# Mutating a minibinder against BrxB

The surface covered on BrxB, a BREX protein from Bacillus cereus, combined helices, loops and a short stretch of strand, with hydrophobic patches set among charged side chains. An 85-residue minibinder met it mainly through its third and fourth helices. All structures and changes in binding were computed by a predictive model, not measured in experiments.

Target sequence: MRRINERLDEILPKITDASFRENKGLGNEIGFYIFDYDPKYEMLVREHIVYMQERLKNDSSLHIREFDLYEVMLEILEEKGYLQKNIDMEQKKGSDFILNATRKALRLTSNNDLVVQYITDRVQPNDIVFLTGVGKVFPIIRSHTILNNLHKAVDNVPLVMFFPGTYDGLELVLFGEIKDDNYYRAFQLIDK

Starting binder: GMTKKEFEKYRKRVVKEFEKLLSKYEKLGVVELEDFKEPIEMLKNSKNEDEVGYAVVKIFLVLKRKSKLALLGILLLEELYDAME

The predicted pose of the binder on its target:
């Protein structure tokens, strides 16, 4: 098991290497990557992401475009006028009702997934997409679902999901204990 | 890294903020403090930042597995993260 600081320090050199953006996954796809980490290091990982964004802020050839799924979800719900309503309703109608209502409002099971649309509307050609907030939004947004939907829609820039848990090339296990579902079309960004 | 005294101050602040937030949500009728008793005790007895992180993960597992909250749980989890800063 490699130390978290060593793994974090390898991210920036890897994503800034000229060959990284030219690498394709199986079938000529732009690569989707997962950086999985022991969730006890969440605050350290967040700090490193800020550091990487600061290091690249003046780079004209490469930009880290971060989407925190928590912020994205809340912004979409607020734009649709549902955020405060669904918060208030959870106490009255229960969490199962709000889980289903929120998933429907976000259109997560359709080709019109609003989270995916939000991301695709904002991605630029020189971006590397950082997908964060995965642990925050579970179970409303599940990691394998968003990866499957983004895989269909984002084909021109690399994507890195920061995942608090474990990914072994197939199975996503949130916080090391909550089994999400399988996703086999991503690579580990940095070996453990 | 933190000195032992700085760490103890940090840990006590995190415990205080976590207990306040969990109590707020219990008053809303959406969590039960008894479910968090074990990981809160782990947090109180933490001796370094790694043990704090471990205990916090256990608290989040209670939120995600036992409480089964939807939006309220997502909001609470982010408030708990904010309290760690």
């Amino acid at each position: 098991m490699r130390r978290i600081n060593e793994r974090l320090d390898e991210i920036l050199p890897k994503i800034t290497d000229a060959s990284f953006r030219e690498n394709k996954g199986l079938g000529n796809e732009i690569g989707f990557y997962i950086f999985d980490y022991d969730p006890k290091y969440e605050m350290l990982v967040r700090e490193h992401i800020v550091y990487m964004q600061e290091r690249l802020k003046n780079d004209s050839s490469l930009h880290i475009r971060e989407f925190d799924l928590y912020e994205v979800m809340l912004e979409i719900l607020e734009e649709k006028g549902y955020l405060q309503k669904n918060i208030d309703m959870e106490q009255k109608k229960g969490s199962d009702f709000i889980l289903n209502a929120t998933r429907k409002a976000l259109r997560l099971t359709s080709n019109n997934d609003l989270v995916v649309q939000y991301i695709t509307d904002r991605v630029q050609p020189n971006d590397i997409v950082f997908l964060t907030g995965v642990g925050k939004v579970f179970p409303i947004i599940r990691s394998h679902t968003i990866l499957n939907n983004l895989h269909k829609a984002v084909d021109n820039v690399p994507l890195v999901m920061f995942f608090p848990g474990t990914y072994d090339g197939l199975e996503l296990v949130l916080f090391g204990e909550i089994k999400d579902d399988n996703y086999y079309r991503a690579f580990q960004l940095i070996d453990k | 890294g933190m000195t032992k005294k700085e760490f103890e101050k940090y840990r006590k602040r995190v415990v205080k903020e976590f207990e306040k937030l969990l109590s707020k949500y219990e008053k809303l009728g959406v969590v039960e403090l008894e479910d968090f008793k074990e990981p809160i005790e782990m947090l109180k007895n933490s001796k370094n930042e790694d043990e704090v992180g471990y205990a916090v993960v256990k608290i989040f597992l209670v939120l995600k597995r036992k409480s089964k909250l939807a939006l309220l749980g997502i909001l609470l989890l982010e408030e708990l993260y904010d309290a760690m800063e």

Each step mutated the running best, initially the starting binder. Mutated positions belong to the binder, and the partners they touched belong to the target.

1. Leu28→Lys and Glu78→Asp came first. Leu28 had touched target Gln91, while Glu78 had lain against Tyr70 and formed salt bridges with Arg46 and Lys136. The variant ranked better and became the running best. Lys28 only grazed Gln91, and Asp78 kept Tyr70 and Lys136 but lost Arg46. The shorter acid may have fitted better, although neither mutation was tested alone.

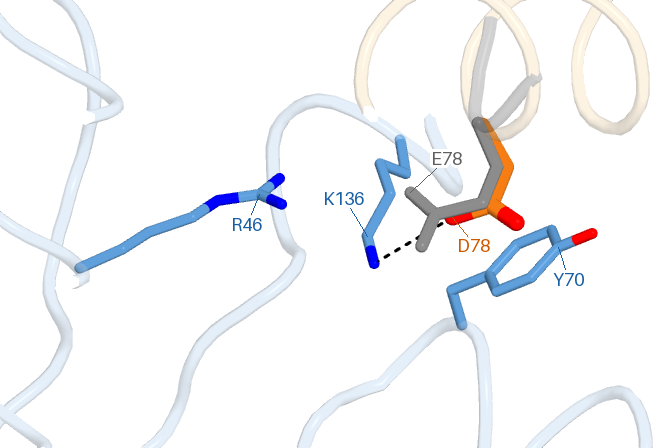
Glu78→Asp beside target Arg46, Tyr70 and Lys136, with the old side chain gray, the new one orange and target residues blue. The close-ups each come from a single predicted structure, whose polar contacts are dashed; the text counts only contacts that most of the models share.

2. Leu71→Asn and Ile74→Trp altered helix 4. Leu71 had contacted target Asn86, Ile87, Ile98 and Ile140, and Ile74 had met Tyr70, Lys136, Val137 and Ile140. The pair was predicted to bind far worse. The model could not place the binder reliably; presumably this largely hydrophobic patch resisted a polar amide, a bulky ring, or both.

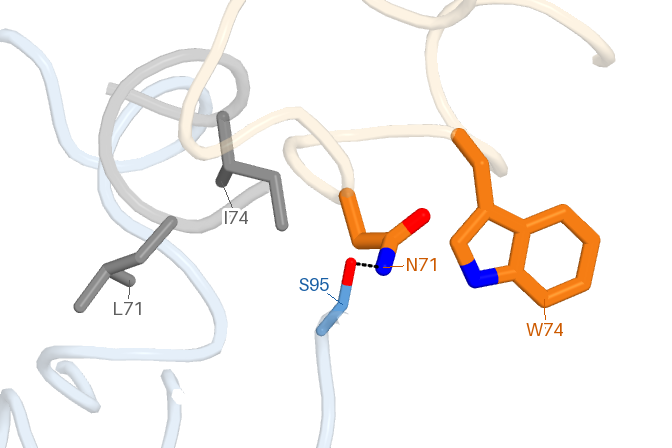
Leu71→Asn and Ile74→Trp near target Ser95, with the old binder overlaid on the new pose.

3. Leu71→Val shortened the same leucine, and Leu75→Phe replaced one lying against target Tyr70, Leu74 and Ile87. This design came out far behind in the prediction. Val71 touched only Glu90, whereas Phe75 kept its partners and added Leu83. Lost hydrophobic contact at position 71 was a plausible cause, though the ring may also have crowded the site.

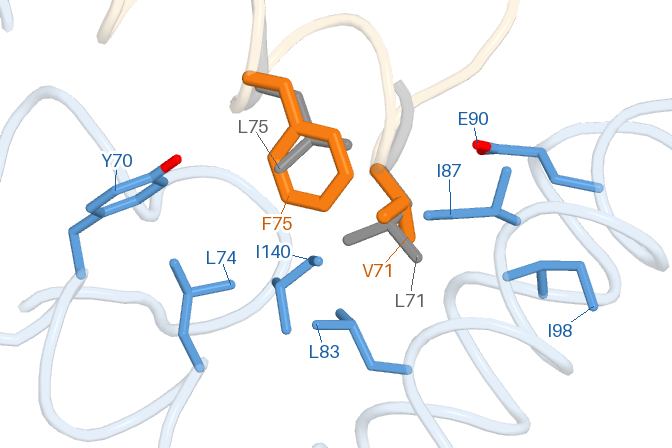
Leu71→Val and Leu75→Phe among target Tyr70, Leu74, Leu83, Ile87 and Glu90.

4. Arg65→Asn replaced a salt-bridge partner of target Glu177, and Leu69→Ser changed a loop residue resting on Glu90. The result was slightly inferior by the score. Asn65 made no lasting contact. Ser69 hydrogen-bonded to Glu90, but the backbones of binder Leu71 and Leu72 stopped doing so. The new bond perhaps fell short of repaying these losses.

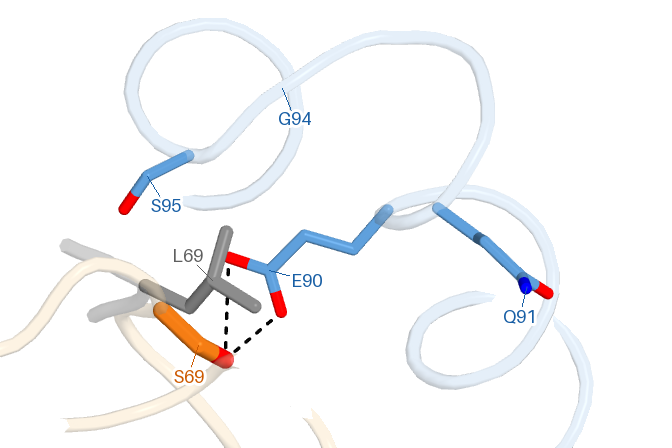
Leu69→Ser beside target Glu90, Gln91, Gly94 and Ser95.

5. Tyr54→Glu was paired with Lys64→Leu. Tyr54 had brushed target Lys40, and Lys64 had hydrogen-bonded to the backbone of Gly135, Lys136 and Phe138. The design ranked worse. Glu54 formed a salt bridge with Lys40, while Leu64 kept only nonpolar contacts, and binder Lys58 lost its bridge to Glu177. Together, the polar losses may have outweighed the gain.

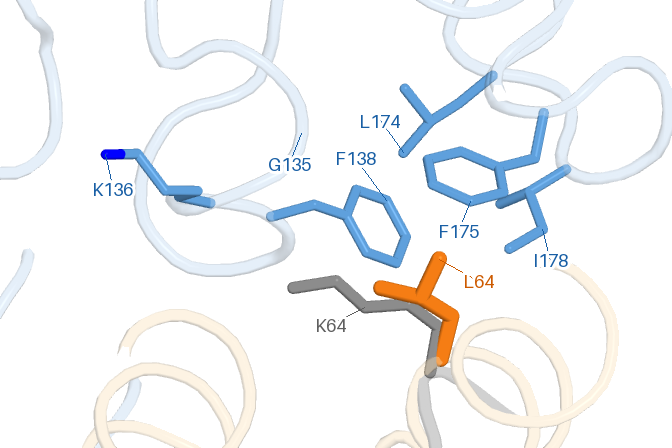
Lys64→Leu among target Gly135, Lys136, Phe138, Phe175 and Ile178.

6. Phe60→Ala, Ala70→Ile and Met84→Val came together. Phe60 had touched target Phe175, Met84 had touched Met43, and Ala70 had made only backbone hydrogen bonds, to Glu90 and Ser95. The variant came out slightly ahead in the prediction and was carried forward. Those contacts persisted, and Ile70 added packing against Ser95, Leu99, Pro139 and Ile140, possibly the source of the gain.

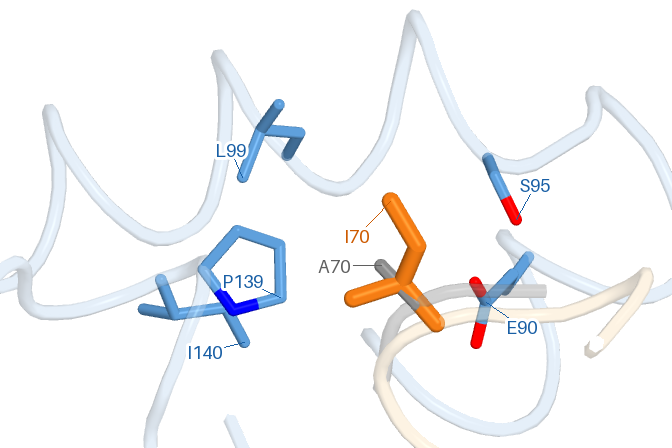
Ala70→Ile with target Glu90, Ser95, Leu99, Pro139 and Ile140.

7. Ala60→Val and Val84→Met revisited the residues touching target Phe175 and Met43, restoring the original methionine. This design was predicted to bind slightly better and became the running best. Both positions kept their partners, so the contacts offered no clear explanation, though larger side chains may have filled the space more fully.

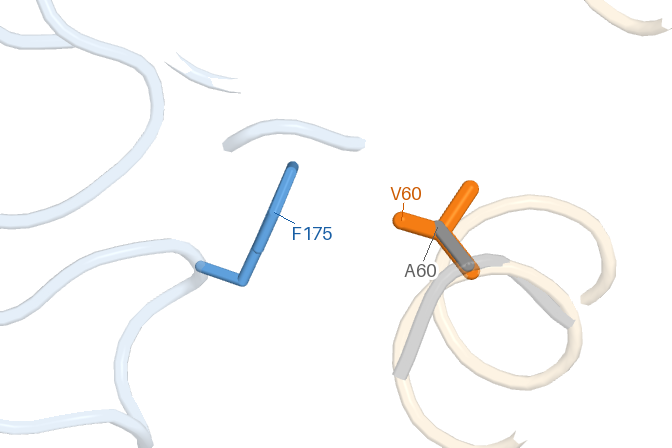
Ala60→Val next to target Phe175.

8. Leu72→Tyr and Leu77→Phe introduced aromatic rings where Leu72 had met target Ile87, Glu90 and Gln91, and Leu77 had met Lys136. The ranking was about the same, and the running best stayed. Phe77 additionally reached Gly135 and Phe175, but binder Val60 and Lys64 lost Phe175, and Tyr72 lacked the backbone bond to Glu90. Gains and losses apparently cancelled.

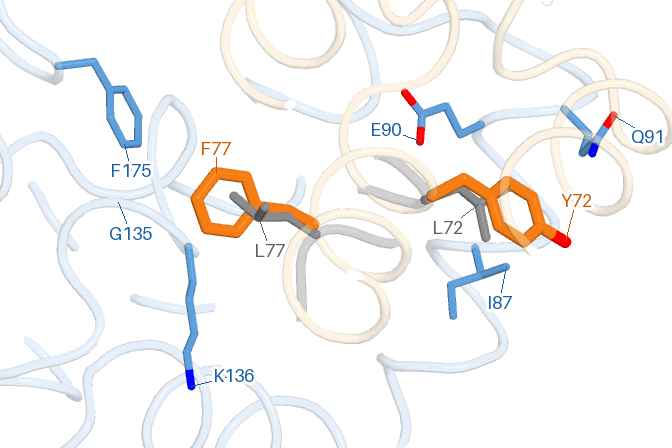
Leu72→Tyr and Leu77→Phe with target Ile87, Glu90, Gln91, Gly135, Lys136 and Phe175.

9. Tyr54→Asp, Val57→Trp and Leu71→Gly were combined. Tyr54 had skimmed target Lys40, Val57 had covered Pro39 and Lys40, and Leu71 had leaned on Asn86 and Ile87. The variant was less likely to bind, by the model. Asp54 bridged to Lys40 and Trp57 added Asp38 and a hydrogen bond to the Phe175 backbone, but Gly71 retained only its backbone bond to Glu90. Losing the leucine again seemed costly.

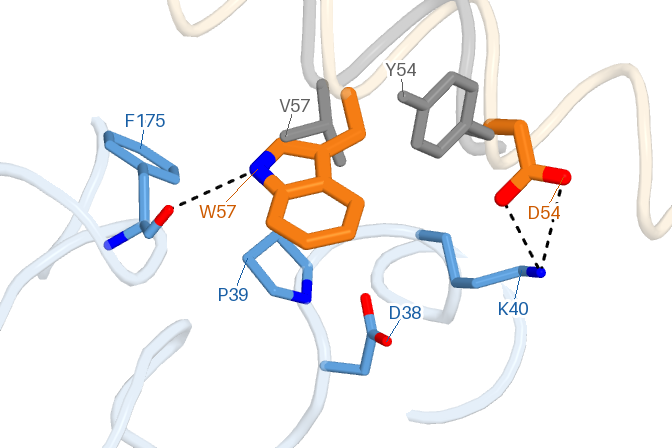
Val57→Trp and Tyr54→Asp near target Asp38, Pro39, Lys40 and Phe175.

10. Lys64→Ile replaced the lysine bonded to the target backbone, and Tyr81→Trp enlarged a ring touching Glu42, Met43, Arg46 and Lys136. The pair ranked slightly worse. Ile64 lay against Phe138, Phe175 and Ile178 without hydrogen bonds, and Trp81 kept every partner except Met43. Either loss could have explained the small decline.

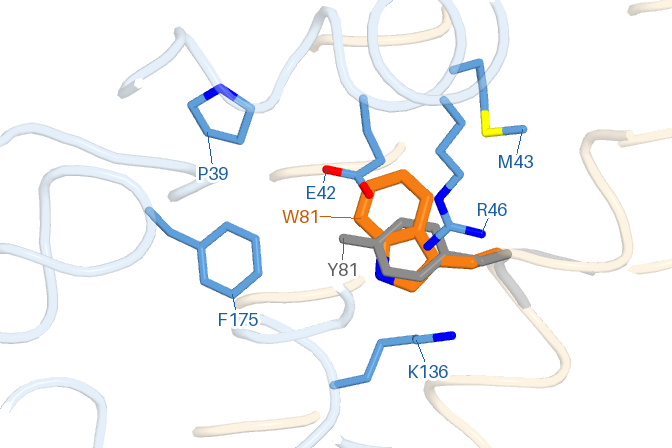
Tyr81→Trp among target Glu42, Met43, Arg46 and Lys136.

11. Asp50→Tyr changed a residue at the fringe of target Lys40 and Tyr41, and Asp78→Glu lengthened the acid against Tyr70 and Lys136. The design was inferior by the score. Tyr50 engaged both neighbors and hydrogen-bonded to Lys40. Glu78 kept the Lys136 salt bridge but no longer packed against that residue. As in step 1, aspartate appeared the better fit.

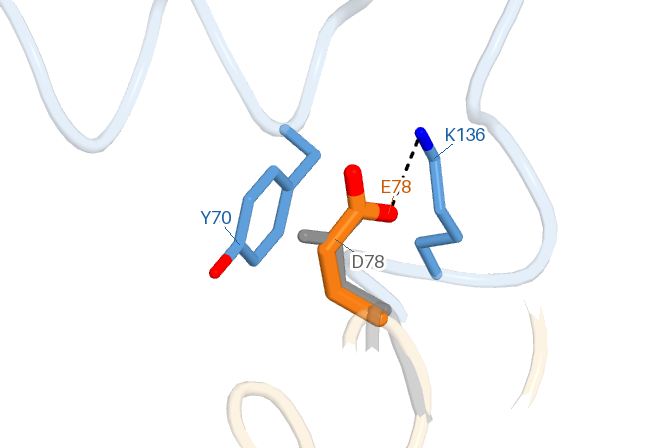
Asp78→Glu beside target Tyr70 and Lys136.

12. Lys64→Leu, Leu69→Asn and Leu75→Ile changed, respectively, the residues meeting the target backbone around Lys136, the Glu90 side chain, and the patch of Tyr70, Leu74 and Ile87. The prediction was roughly level, and none was kept. Leu64 made only nonpolar contacts, Ile75 loosened, and Asn69 hydrogen-bonded to the Ile87 backbone. That bond may have compensated; evidently the lysine was not indispensable.

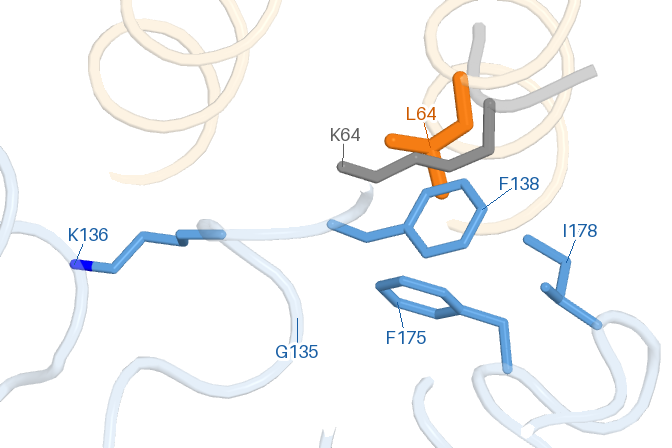
Lys64→Leu with target Gly135, Lys136, Phe138, Phe175 and Ile178.

13. Lys28→Thr accompanied Asp78→Tyr. Lys28 had made a backbone hydrogen bond to target Gln91, and Asp78 had paired with Lys136. The variant was predicted to bind worse. Thr28 preserved its bond, and Tyr78 touched Tyr70 and Lys136 but could form no salt bridge, a likely cost. Binder Lys58 also lost its bridge to Glu177.

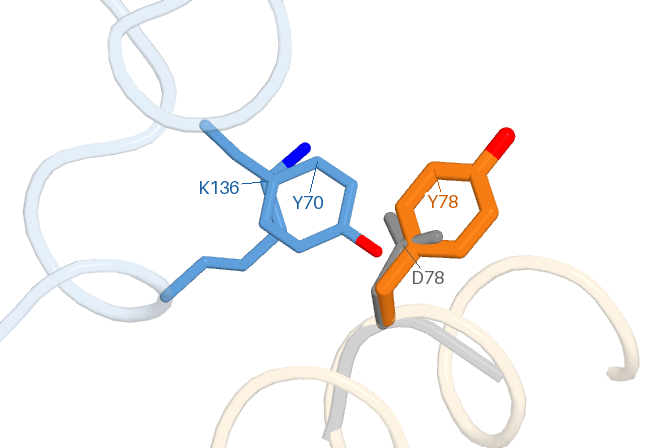
Asp78→Tyr next to target Tyr70 and Lys136.

14. Asp78→Trp and Tyr81→Gln replaced both the acid at target Lys136 and the ring spanning Glu42, Met43, Arg46 and Lys136. The design ranked far worse. Trp78 rested on target Tyr70, Glu71 and Lys136 with no salt bridge, and Gln81 reached only Lys136. The losses of charge pairing and ring contact probably added up.

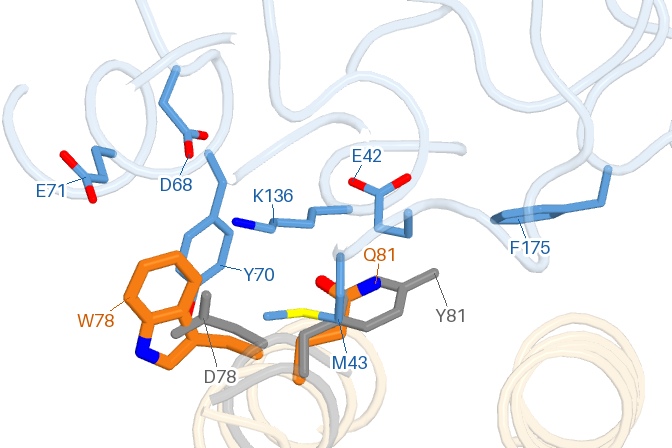
Asp78→Trp and Tyr81→Gln among target Glu42, Met43, Tyr70, Glu71 and Lys136.

15. Leu75→Ile and Leu77→Tyr changed one leucine against target Tyr70, Leu74 and Ile87 and another against Lys136. Predicted binding hardly moved, so the running best stood. Ile75 made only faint contact, while Tyr77 added Gly135 and Phe175 and binder Lys64 lost Phe175 and Ile178. As in step 8, a ring here seemed mostly to redistribute contacts.

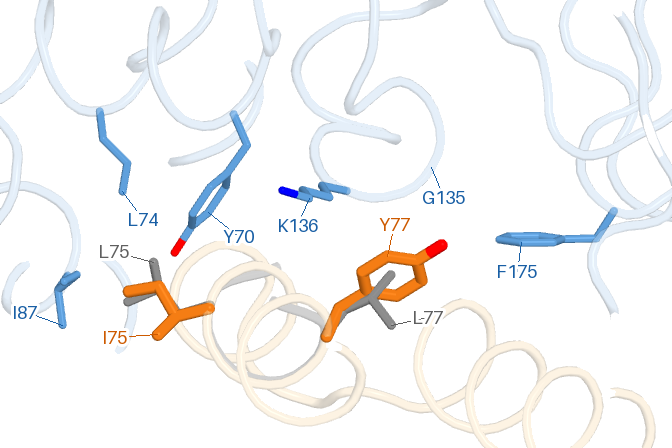
Leu77→Tyr and Leu75→Ile with target Tyr70, Leu74, Ile87, Gly135, Lys136 and Phe175.

16. Gly53→Tyr added a side chain where glycine had scarcely reached target Lys40, and Tyr81→Ile replaced the ring over Glu42, Met43, Arg46 and Lys136. The variant was far less likely to bind, by the model. Tyr53 met Lys40 and Met43, but Ile81 kept only Lys136. With steps 10 and 14, this suggested that position 81 needed the reach of an aromatic ring.

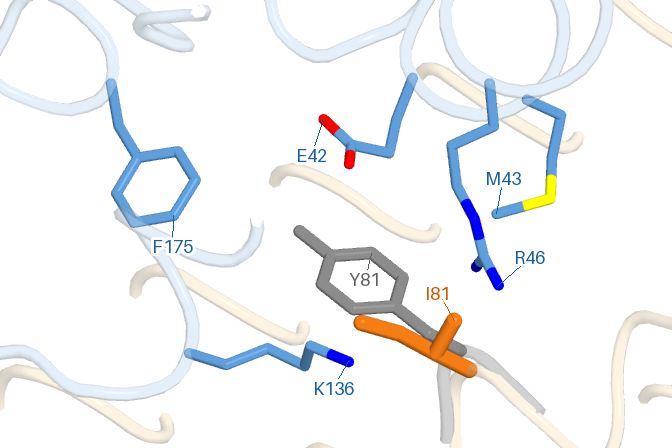
Tyr81→Ile near target Glu42, Met43, Arg46, Lys136 and Phe175.

17. Arg65→Lys, Leu69→Ser and Glu79→Lys were tried together. Arg65 had bridged to target Glu177, Leu69 had touched Glu90, and Glu79 had lacked a stable partner. The design ranked about the same and was not adopted. Lys65 kept the bridge, Ser69 hydrogen-bonded to Glu90, and Lys79 remained unengaged. Comparison with step 4 hinted that positive charge helped at position 65.

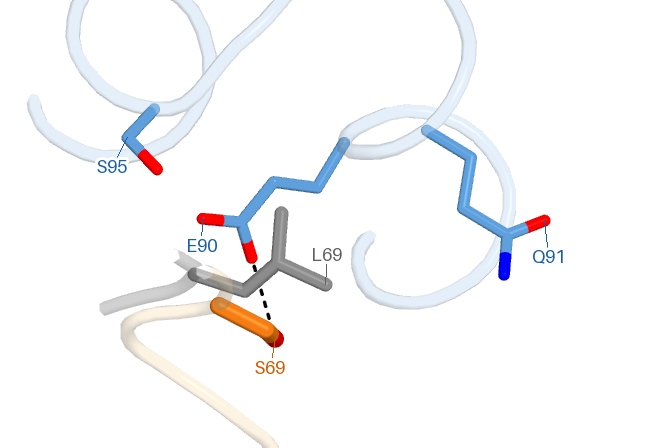
Leu69→Ser with target Glu90, Gln91 and Ser95.

18. Val60→Lys, Lys64→Ile and Arg65→Lys altered helix 3 where it met, respectively, target Phe175, the backbone around Lys136, and Glu177. The variant came out behind in the prediction. Lys60 still touched Phe175 and Lys65 kept the salt bridge, but Ile64 lacked the hydrogen bonds, and binder Tyr81 lost Met43 and Arg46. These losses, or a charge beside the hydrophobic Phe175, may have been responsible.

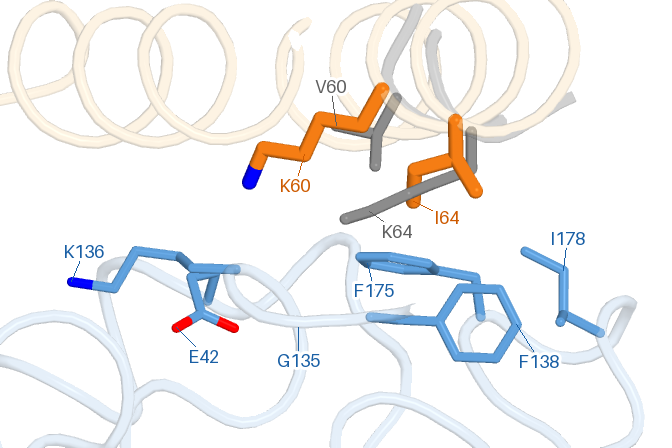
Lys64→Ile and Val60→Lys among target Gly135, Lys136, Phe138, Phe175 and Ile178.

The overall best was the design from step 7, carrying Leu28→Lys, Phe60→Val, Ala70→Ile and Glu78→Asp. It ranked far better than the start, and its interface was predicted with confidence.

Final binder: GMTKKEFEKYRKRVVKEFEKLLSKYEKKGVVELEDFKEPIEMLKNSKNEDEVGYAVVKIVLVLKRKSKLILLGILLLDELYDAME

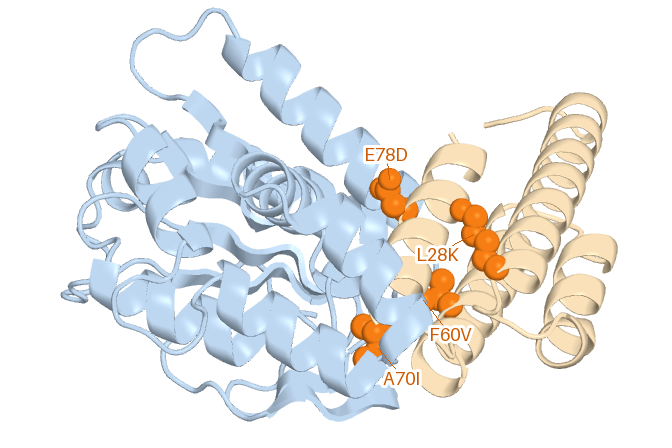
The final complex, with the target pale blue, the binder pale orange and side chains that differ from the start as orange spheres.

Because mutations always came in groups, preferences at single positions remained inferences. The predictions favored a hydrophobic start to helix 4, with binder Ile70, Leu71, Ile74 and Leu75 covering the patch around target Tyr70, Ile87 and Ile140, and backbone hydrogen bonds reaching target Glu90. Farther along, they favored a short acid at binder position 78, facing target Lys136, and an aromatic ring at 81, across target Glu42, Met43 and Arg46.

On binder helix 3, the predictions leaned toward valine at 60 against target Phe175, positive charges at 58 and 65 for target Glu177, and, less consistently, lysine at 64 for the target backbone. They disfavored designs with a small or polar residue at binder position 71, an aromatic at 78, or no ring at 81. Extra contacts around target Lys40 never made up for the losses that accompanied them.